Recognition of a DUF1801 protein by a nanobody

An arginine stands out on the helical face of a DUF1801 domain-containing protein from Synechococcales, a positive charge among glutamates and aliphatic side chains. This face is the target for a designed nanobody of 117 residues. All structures and effects on binding described here are computed, not measured.

The target sequence is: MKSINRLGTFEDVLASAPQDVRLICQALRALIEELHPDSVEVPRPGEPSVAYGFGEKKMSEAYAYIMPQKSYANLGFYHGASIADSHPTLEGTGARLRHIKIRSIEAVRSPATVKALQDSMVERRTALGLDKA

The starting nanobody is: QVQLQESGGGLVQAGGSLRLSCKASGISLSTYATTWYRQAPGKERELVALIMINGFTYTVDSVKGRFTISRDNVQNTVYLEMNNLKPEDTAVYYCNADNVVLMLNYWGQGTQVTVSS

In silico complex, binder last:
Amino acid sequence: MKSINRLGTFEDVLASAPQDVRLICQALRALIEELHPDSVEVPRPGEPSVAYGFGEKKMSEAYAYIMPQKSYANLGFYHGASIADSHPTLEGTGARLRHIKIRSIEAVRSPATVKALQDSMVERRTALGLDKA
Amino acid sequence: QVQLQESGGGLVQAGGSLRLSCKASGISLSTYATTWYRQAPGKERELVALIMINGFTYTVDSVKGRFTISRDNVQNTVYLEMNNLKPEDTAVYYCNADNVVLMLNYWGQGTQVTVSS
């Protein structure tokens, strides 16, 4: 995982989050690293969110973000509408953005969470022409 | 063939300590997330502690400060150190190893922990 800390760190994004939400965000980060070891991580404390992608560009290169909330972690998918047909747990009504509210450590490794992350990685990889040999 | 073998359970008095071991063969626990679950009679199985591949650890609130999960990659073993045991900790403890990339999931057969008052 390559962290681009120009705007701040992953820990800066979590600074005002409750302890249980911080643990969920850390577990989601660990899962993303497990699924995509070469993921490019861009923390943005001002939003606050942490973006994950194949490069630094949010709109074109990121597949997911983690946003701490008061009682849950929001696991968002910048292009979630492109995968929504096969992921009924995705929430949101916007043109592209979808998300899952992660309320427990148990939910982090759930099939719904894992499959949505994997499909979002595939979607962005294909869209960017980065298919592996 | 893959096996997870739990050990270290037994009968202990309240306030006592036990160390559970989950020794793996056929896989390397360094590439799996490992979870301790427990199931008491008449109750649903519950997560107790988790260690992820990158070393992130979590324990549930009911055992926080009393139980510690760790991994020894040389011994290919995950441990659950259980201190200040209470009668409500009485359960069968199960080790689970999962790799979400490979879609692999393995269970041990469990070890009984009994805490007498």

Residues are numbered sequentially along each chain, not by an antibody scheme. Each mutant is built on and compared with the best design so far, called the baseline.

The first mutant has glycine in place of Tyr58, which in the binder's CDR2 loop rests against target Leu23 and Ile105. The variant is predicted to bind worse and is dropped. Gly58 makes no lasting contact, although binder Leu50 now meets target Ile105. Losing the ring probably leaves this nonpolar patch poorly covered.

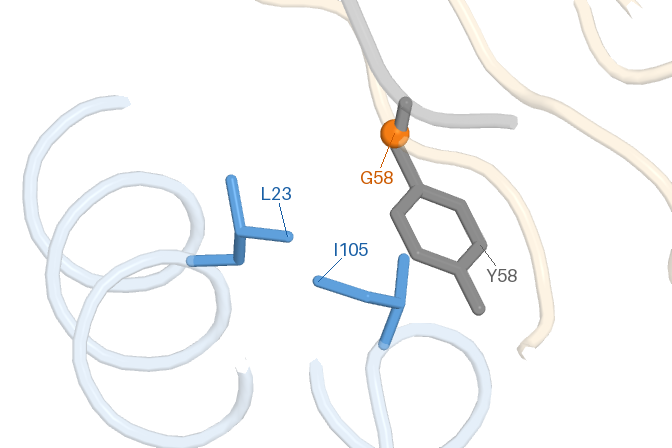
Glycine in place of binder Tyr58 near target Leu23 and Ile105, with the old side chain gray, the new residue orange and target residues blue. Dashes in these pictures mark polar contacts in a single prediction; the description keeps to bonds found in a majority of the models.

The next mutant has histidine in place of Phe56 in CDR2 and tryptophan in place of Asn99 in CDR3. Phe56 covers target Leu23, Gln26, Ala27 and Ile105, whereas Asn99 only grazes target Glu34. With this pair, the binder ends up with far weaker predicted binding. No reliable bound arrangement emerges, and either substitution could be responsible.

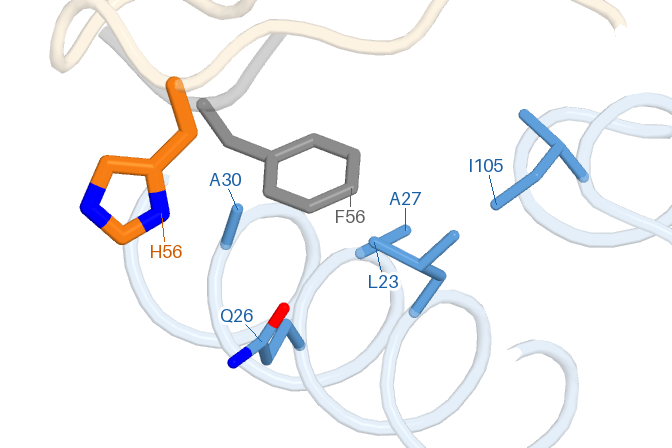
Histidine in place of binder Phe56, overlaid on the baseline pose, with target Leu23, Gln26, Ala27, Ala30 and Ile105.

Another mutant puts isoleucine in place of Tyr58, the ring lying on target Leu23 and Ile105. For this binder, modeled association is disfavored relative to the baseline. Ile58 touches target Leu23 and Ala27, but binder Phe56 loses those same partners and binder Asn54 loses target Ala30. The branched chain seems to disturb its neighbors, which a new contact between framework Leu47 and target Ile105 does not offset.

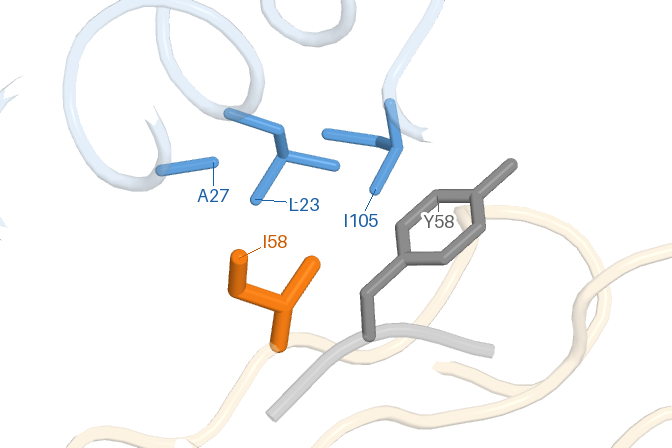
Isoleucine in place of binder Tyr58, with target Leu23, Ala27 and Ile105.

Glutamate in place of Leu50 in CDR2 is then combined with asparagine in place of Val100 in CDR3. Leu50 brushes target Ile105 and Arg109, while Val100 sits against target Glu34, Leu35 and Val114. When modeled, the combination appears to impair binding severely. The complex cannot be placed with confidence. Putting polar groups against nonpolar surface may be costly, but the two effects cannot be separated.

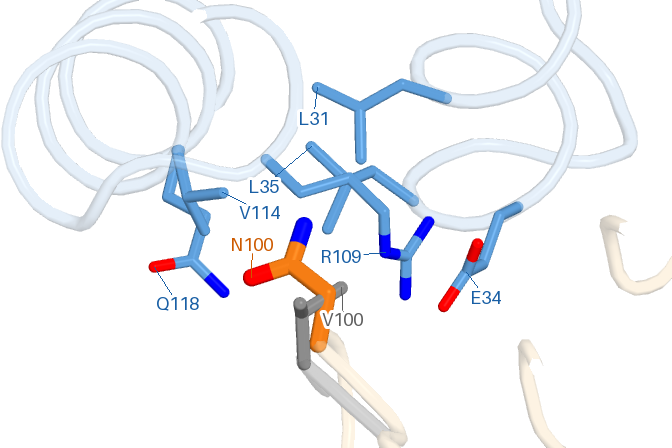
Asparagine in place of binder Val100, overlaid on the baseline pose, with target residues including Glu34, Leu35 and Val114.

Alanine in place of Leu50 shortens a side chain only lightly in touch with target Ile105 and Arg109. Following this substitution, the binder is expected to bind far more weakly. No dependable complex is predicted, and the sparse contacts of leucine do not explain so large a loss. It may support the surrounding binder side chains.

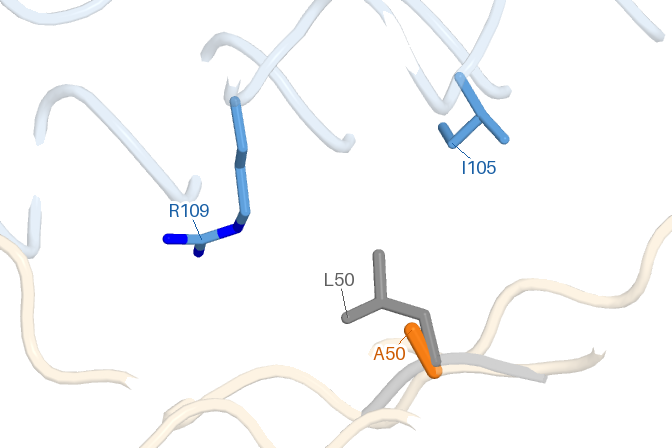
Alanine in place of binder Leu50, with target Ile105 and Arg109.

A double mutant in CDR2 has threonine in place of Ile53, which leans on target Glu34, and histidine in place of Tyr58, which meets target Leu23 and Ile105. Predicted affinity is greatly diminished versus the baseline. Thr53 still reaches Glu34, His58 keeps only Ile105, and the backbone of binder Val100 gains a hydrogen bond to target Gln118. Reduced nonpolar burial at either position is a plausible cause.

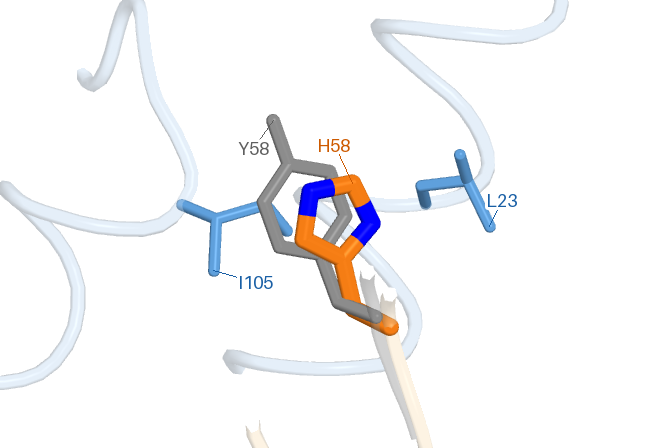
Histidine in place of binder Tyr58, with target Leu23 and Ile105.

Leucine in place of Val100 lengthens the CDR3 side chain that lies against target Glu34, Leu35 and Val114. This variant is predicted to bind better and becomes the baseline. Leu100 keeps those partners, reaches target Arg109 and forms a backbone hydrogen bond to Glu34, so it probably fills the space more completely. Elsewhere, binder Leu50 settles against Arg109, binder Tyr58 leaves target Leu23, and binder Asp98 comes close to the like charge of Glu34.

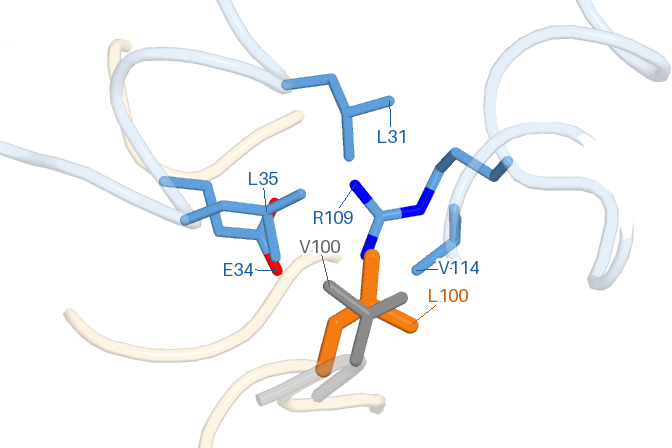
Leucine in place of binder Val100, with target Leu31, Glu34, Leu35, Arg109 and Val114.

The next mutant has glutamate in place of Asp98 and lysine in place of Met103, both in CDR3. Asp98 forms a salt bridge with target Arg109 while lying near target Glu34, and Met103 has no persistent partner on the target. As for this pair, the binder ends up with better predicted binding, and both substitutions enter the baseline. Glu98 keeps the bridge without the close approach to Glu34, Lys103 makes no stable contact, and framework Leu47 loses touch with target Glu106. Relief of charge repulsion is a likely reason, although neither substitution is tested alone.

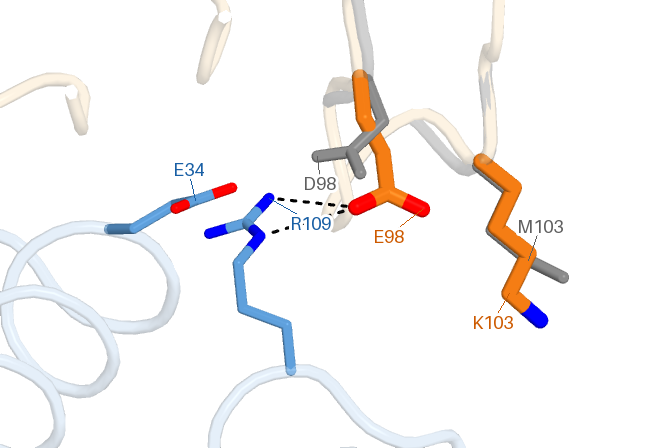
Glutamate in place of binder Asp98 and lysine in place of Met103, with target Glu34 and Arg109.

Asparagine in place of Leu100 puts an amide where the binder meets target Glu34, Leu35, Arg109 and Val114. For the binder carrying it, computed association is less favorable than for the baseline. Asn100 hydrogen bonds to Glu34 and, through backbone, to both Glu34 and target Gln118, but packs only against Val114. Added hydrogen bonds apparently do not repay the lost packing, perhaps because an amide must shed water to make them.

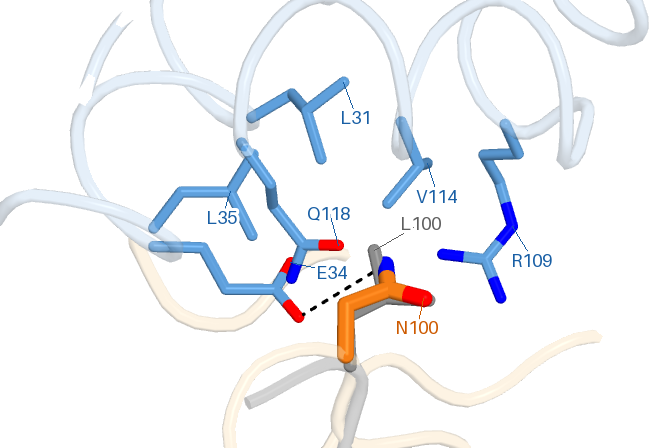
Asparagine in place of binder Leu100, with target residues including Glu34, Leu35, Val114 and Gln118.

Tyrosine in place of Glu98 is next paired with serine in place of Asn99. Glu98 bridges to target Arg109, and Asn99 skims target Glu34. In the model, this pair appears to weaken binding greatly. Tyr98 has only glancing contact with Glu34 and Arg109, while Ser99 remains as marginal as the asparagine. The missing salt bridge is the likelier cause, though this mutant alone cannot establish it.

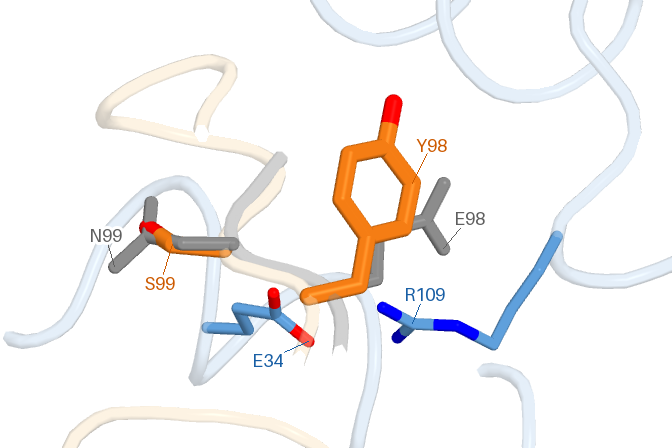
Tyrosine in place of binder Glu98 and serine in place of Asn99, with target Glu34 and Arg109.

Valine in place of Tyr58 replaces a ring that in this baseline rests on target Ile105. Following the substitution, the binder is predicted to hold the target more weakly. Val58 still touches Ile105, so the contacts alone do not explain the loss. Taken with glycine and isoleucine, it suggests that a broad ring fits here better than smaller side chains.

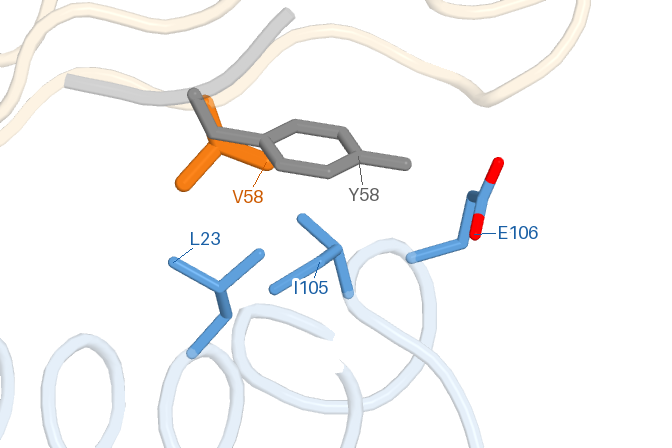
Valine in place of binder Tyr58, with target Leu23, Ile105 and Glu106.

Another CDR2 mutant has arginine in place of Ile53, which contacts target Glu34, and tyrosine in place of Phe56, now lying over target Leu23, Gln26 and Ala27. Predicted affinity is about the same, and the baseline is unchanged. Arg53 scarcely reaches Glu34 and forms no salt bridge. Tyr56 stays on Gln26 and Ala27 and hydrogen bonds to the backbone of Leu23. Both substitutions may be neutral, or their effects may cancel.

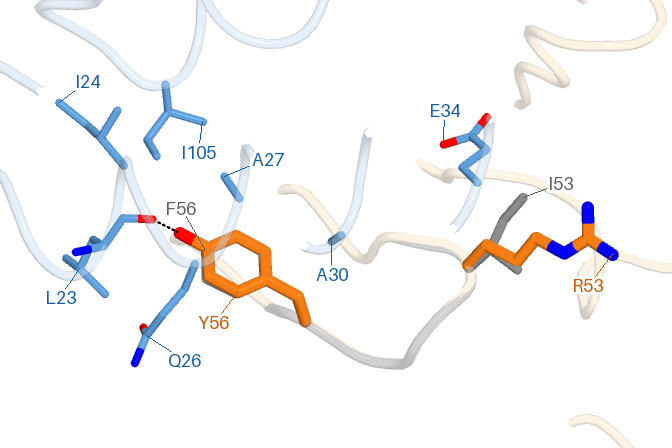
Arginine in place of binder Ile53 and tyrosine in place of Phe56, with target residues including Leu23, Gln26, Ala27 and Glu34.

Tyrosine in place of Met52 changes the CDR2 residue lying along target Ala27, Ala30 and Leu31. The variant is computed to bind worse and is set aside. Tyr52 keeps the alanines but exchanges Leu31 for target Arg109. Flexible methionine probably follows the helix surface more closely than a rigid ring can.

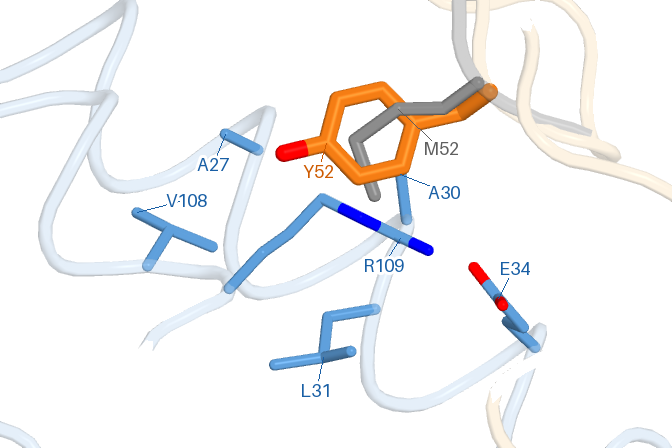
Tyrosine in place of binder Met52, with target residues including Ala27, Ala30, Leu31 and Arg109.

Histidine in place of Phe56 now comes alone, changing the ring that covers target Leu23, Gln26 and Ala27. Here the binder ends up with far poorer predicted binding. No convincing complex results, so new contacts cannot be assigned. Since the mutant containing tyrosine here is tolerated, the patch seems to prefer a six-membered carbon ring to the smaller, more polar imidazole.

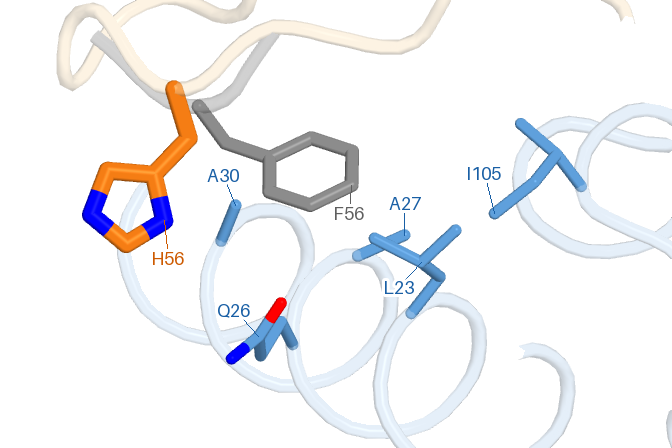
Histidine in place of binder Phe56, superposed on the baseline pose, with target Leu23, Gln26, Ala27, Ala30 and Ile105.

Tyrosine in place of Glu98, the binder's salt-bridge partner for target Arg109, is also made singly. For this binder, predicted association is strongly disfavored relative to the baseline. Its position on the target becomes uncertain. This substitution thus suffices for a large loss without Ser99, most likely because it removes the charge that pairs with the arginine.

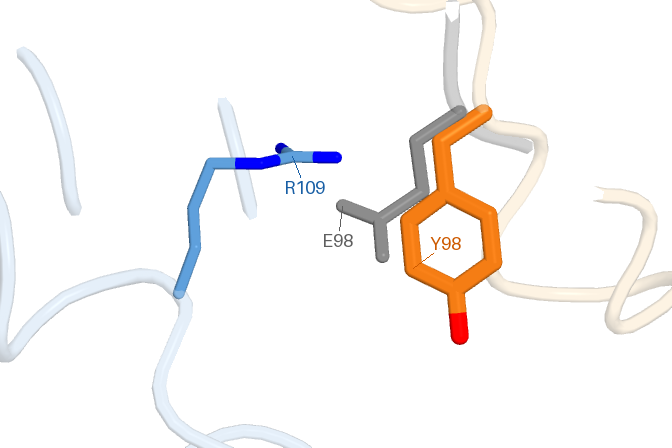
Tyrosine in place of binder Glu98, with target Arg109.

The best design overall has glutamate in place of Asp98, leucine in place of Val100 and lysine in place of Met103. It is predicted to bind far better than the starting nanobody, and its interface is modeled with confidence.

Its sequence is: QVQLQESGGGLVQAGGSLRLSCKASGISLSTYATTWYRQAPGKERELVALIMINGFTYTVDSVKGRFTISRDNVQNTVYLEMNNLKPEDTAVYYCNAENLVLKLNYWGQGTQVTVSS

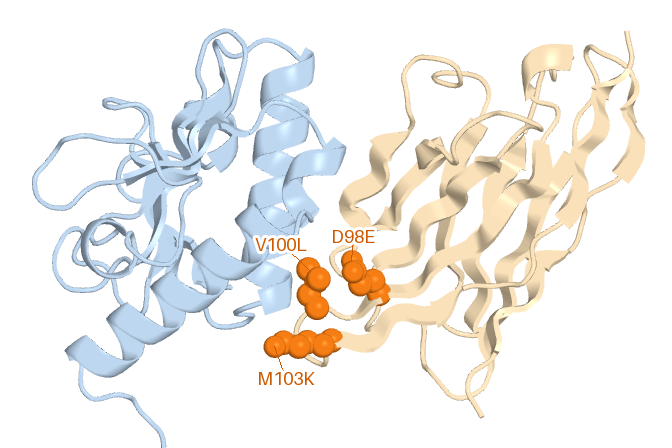
The whole final complex, with the target pale blue, the binder pale orange and the side chains that differ from the start as orange spheres.

Against this target, the predictions favor a salt bridge accompanied by close nonpolar packing. In CDR3 they favor a carboxylate at position 98 that reaches target Arg109 while keeping clear of target Glu34, and leucine at 100 against target Glu34, Leu35, Arg109 and Val114. Lys103 has no demonstrated role. In CDR2 they favor leucine at 50 beside Arg109, methionine at 52 on target Ala27, Ala30 and Leu31, phenylalanine or possibly tyrosine at 56 by target Leu23, Gln26 and Ala27, and tyrosine at 58 on target Ile105. They disfavor shrinking the binder's side chains at 50 or 58, placing tyrosine at 52 or 98 or histidine at 56, and trading the packing at 100 for hydrogen bonds.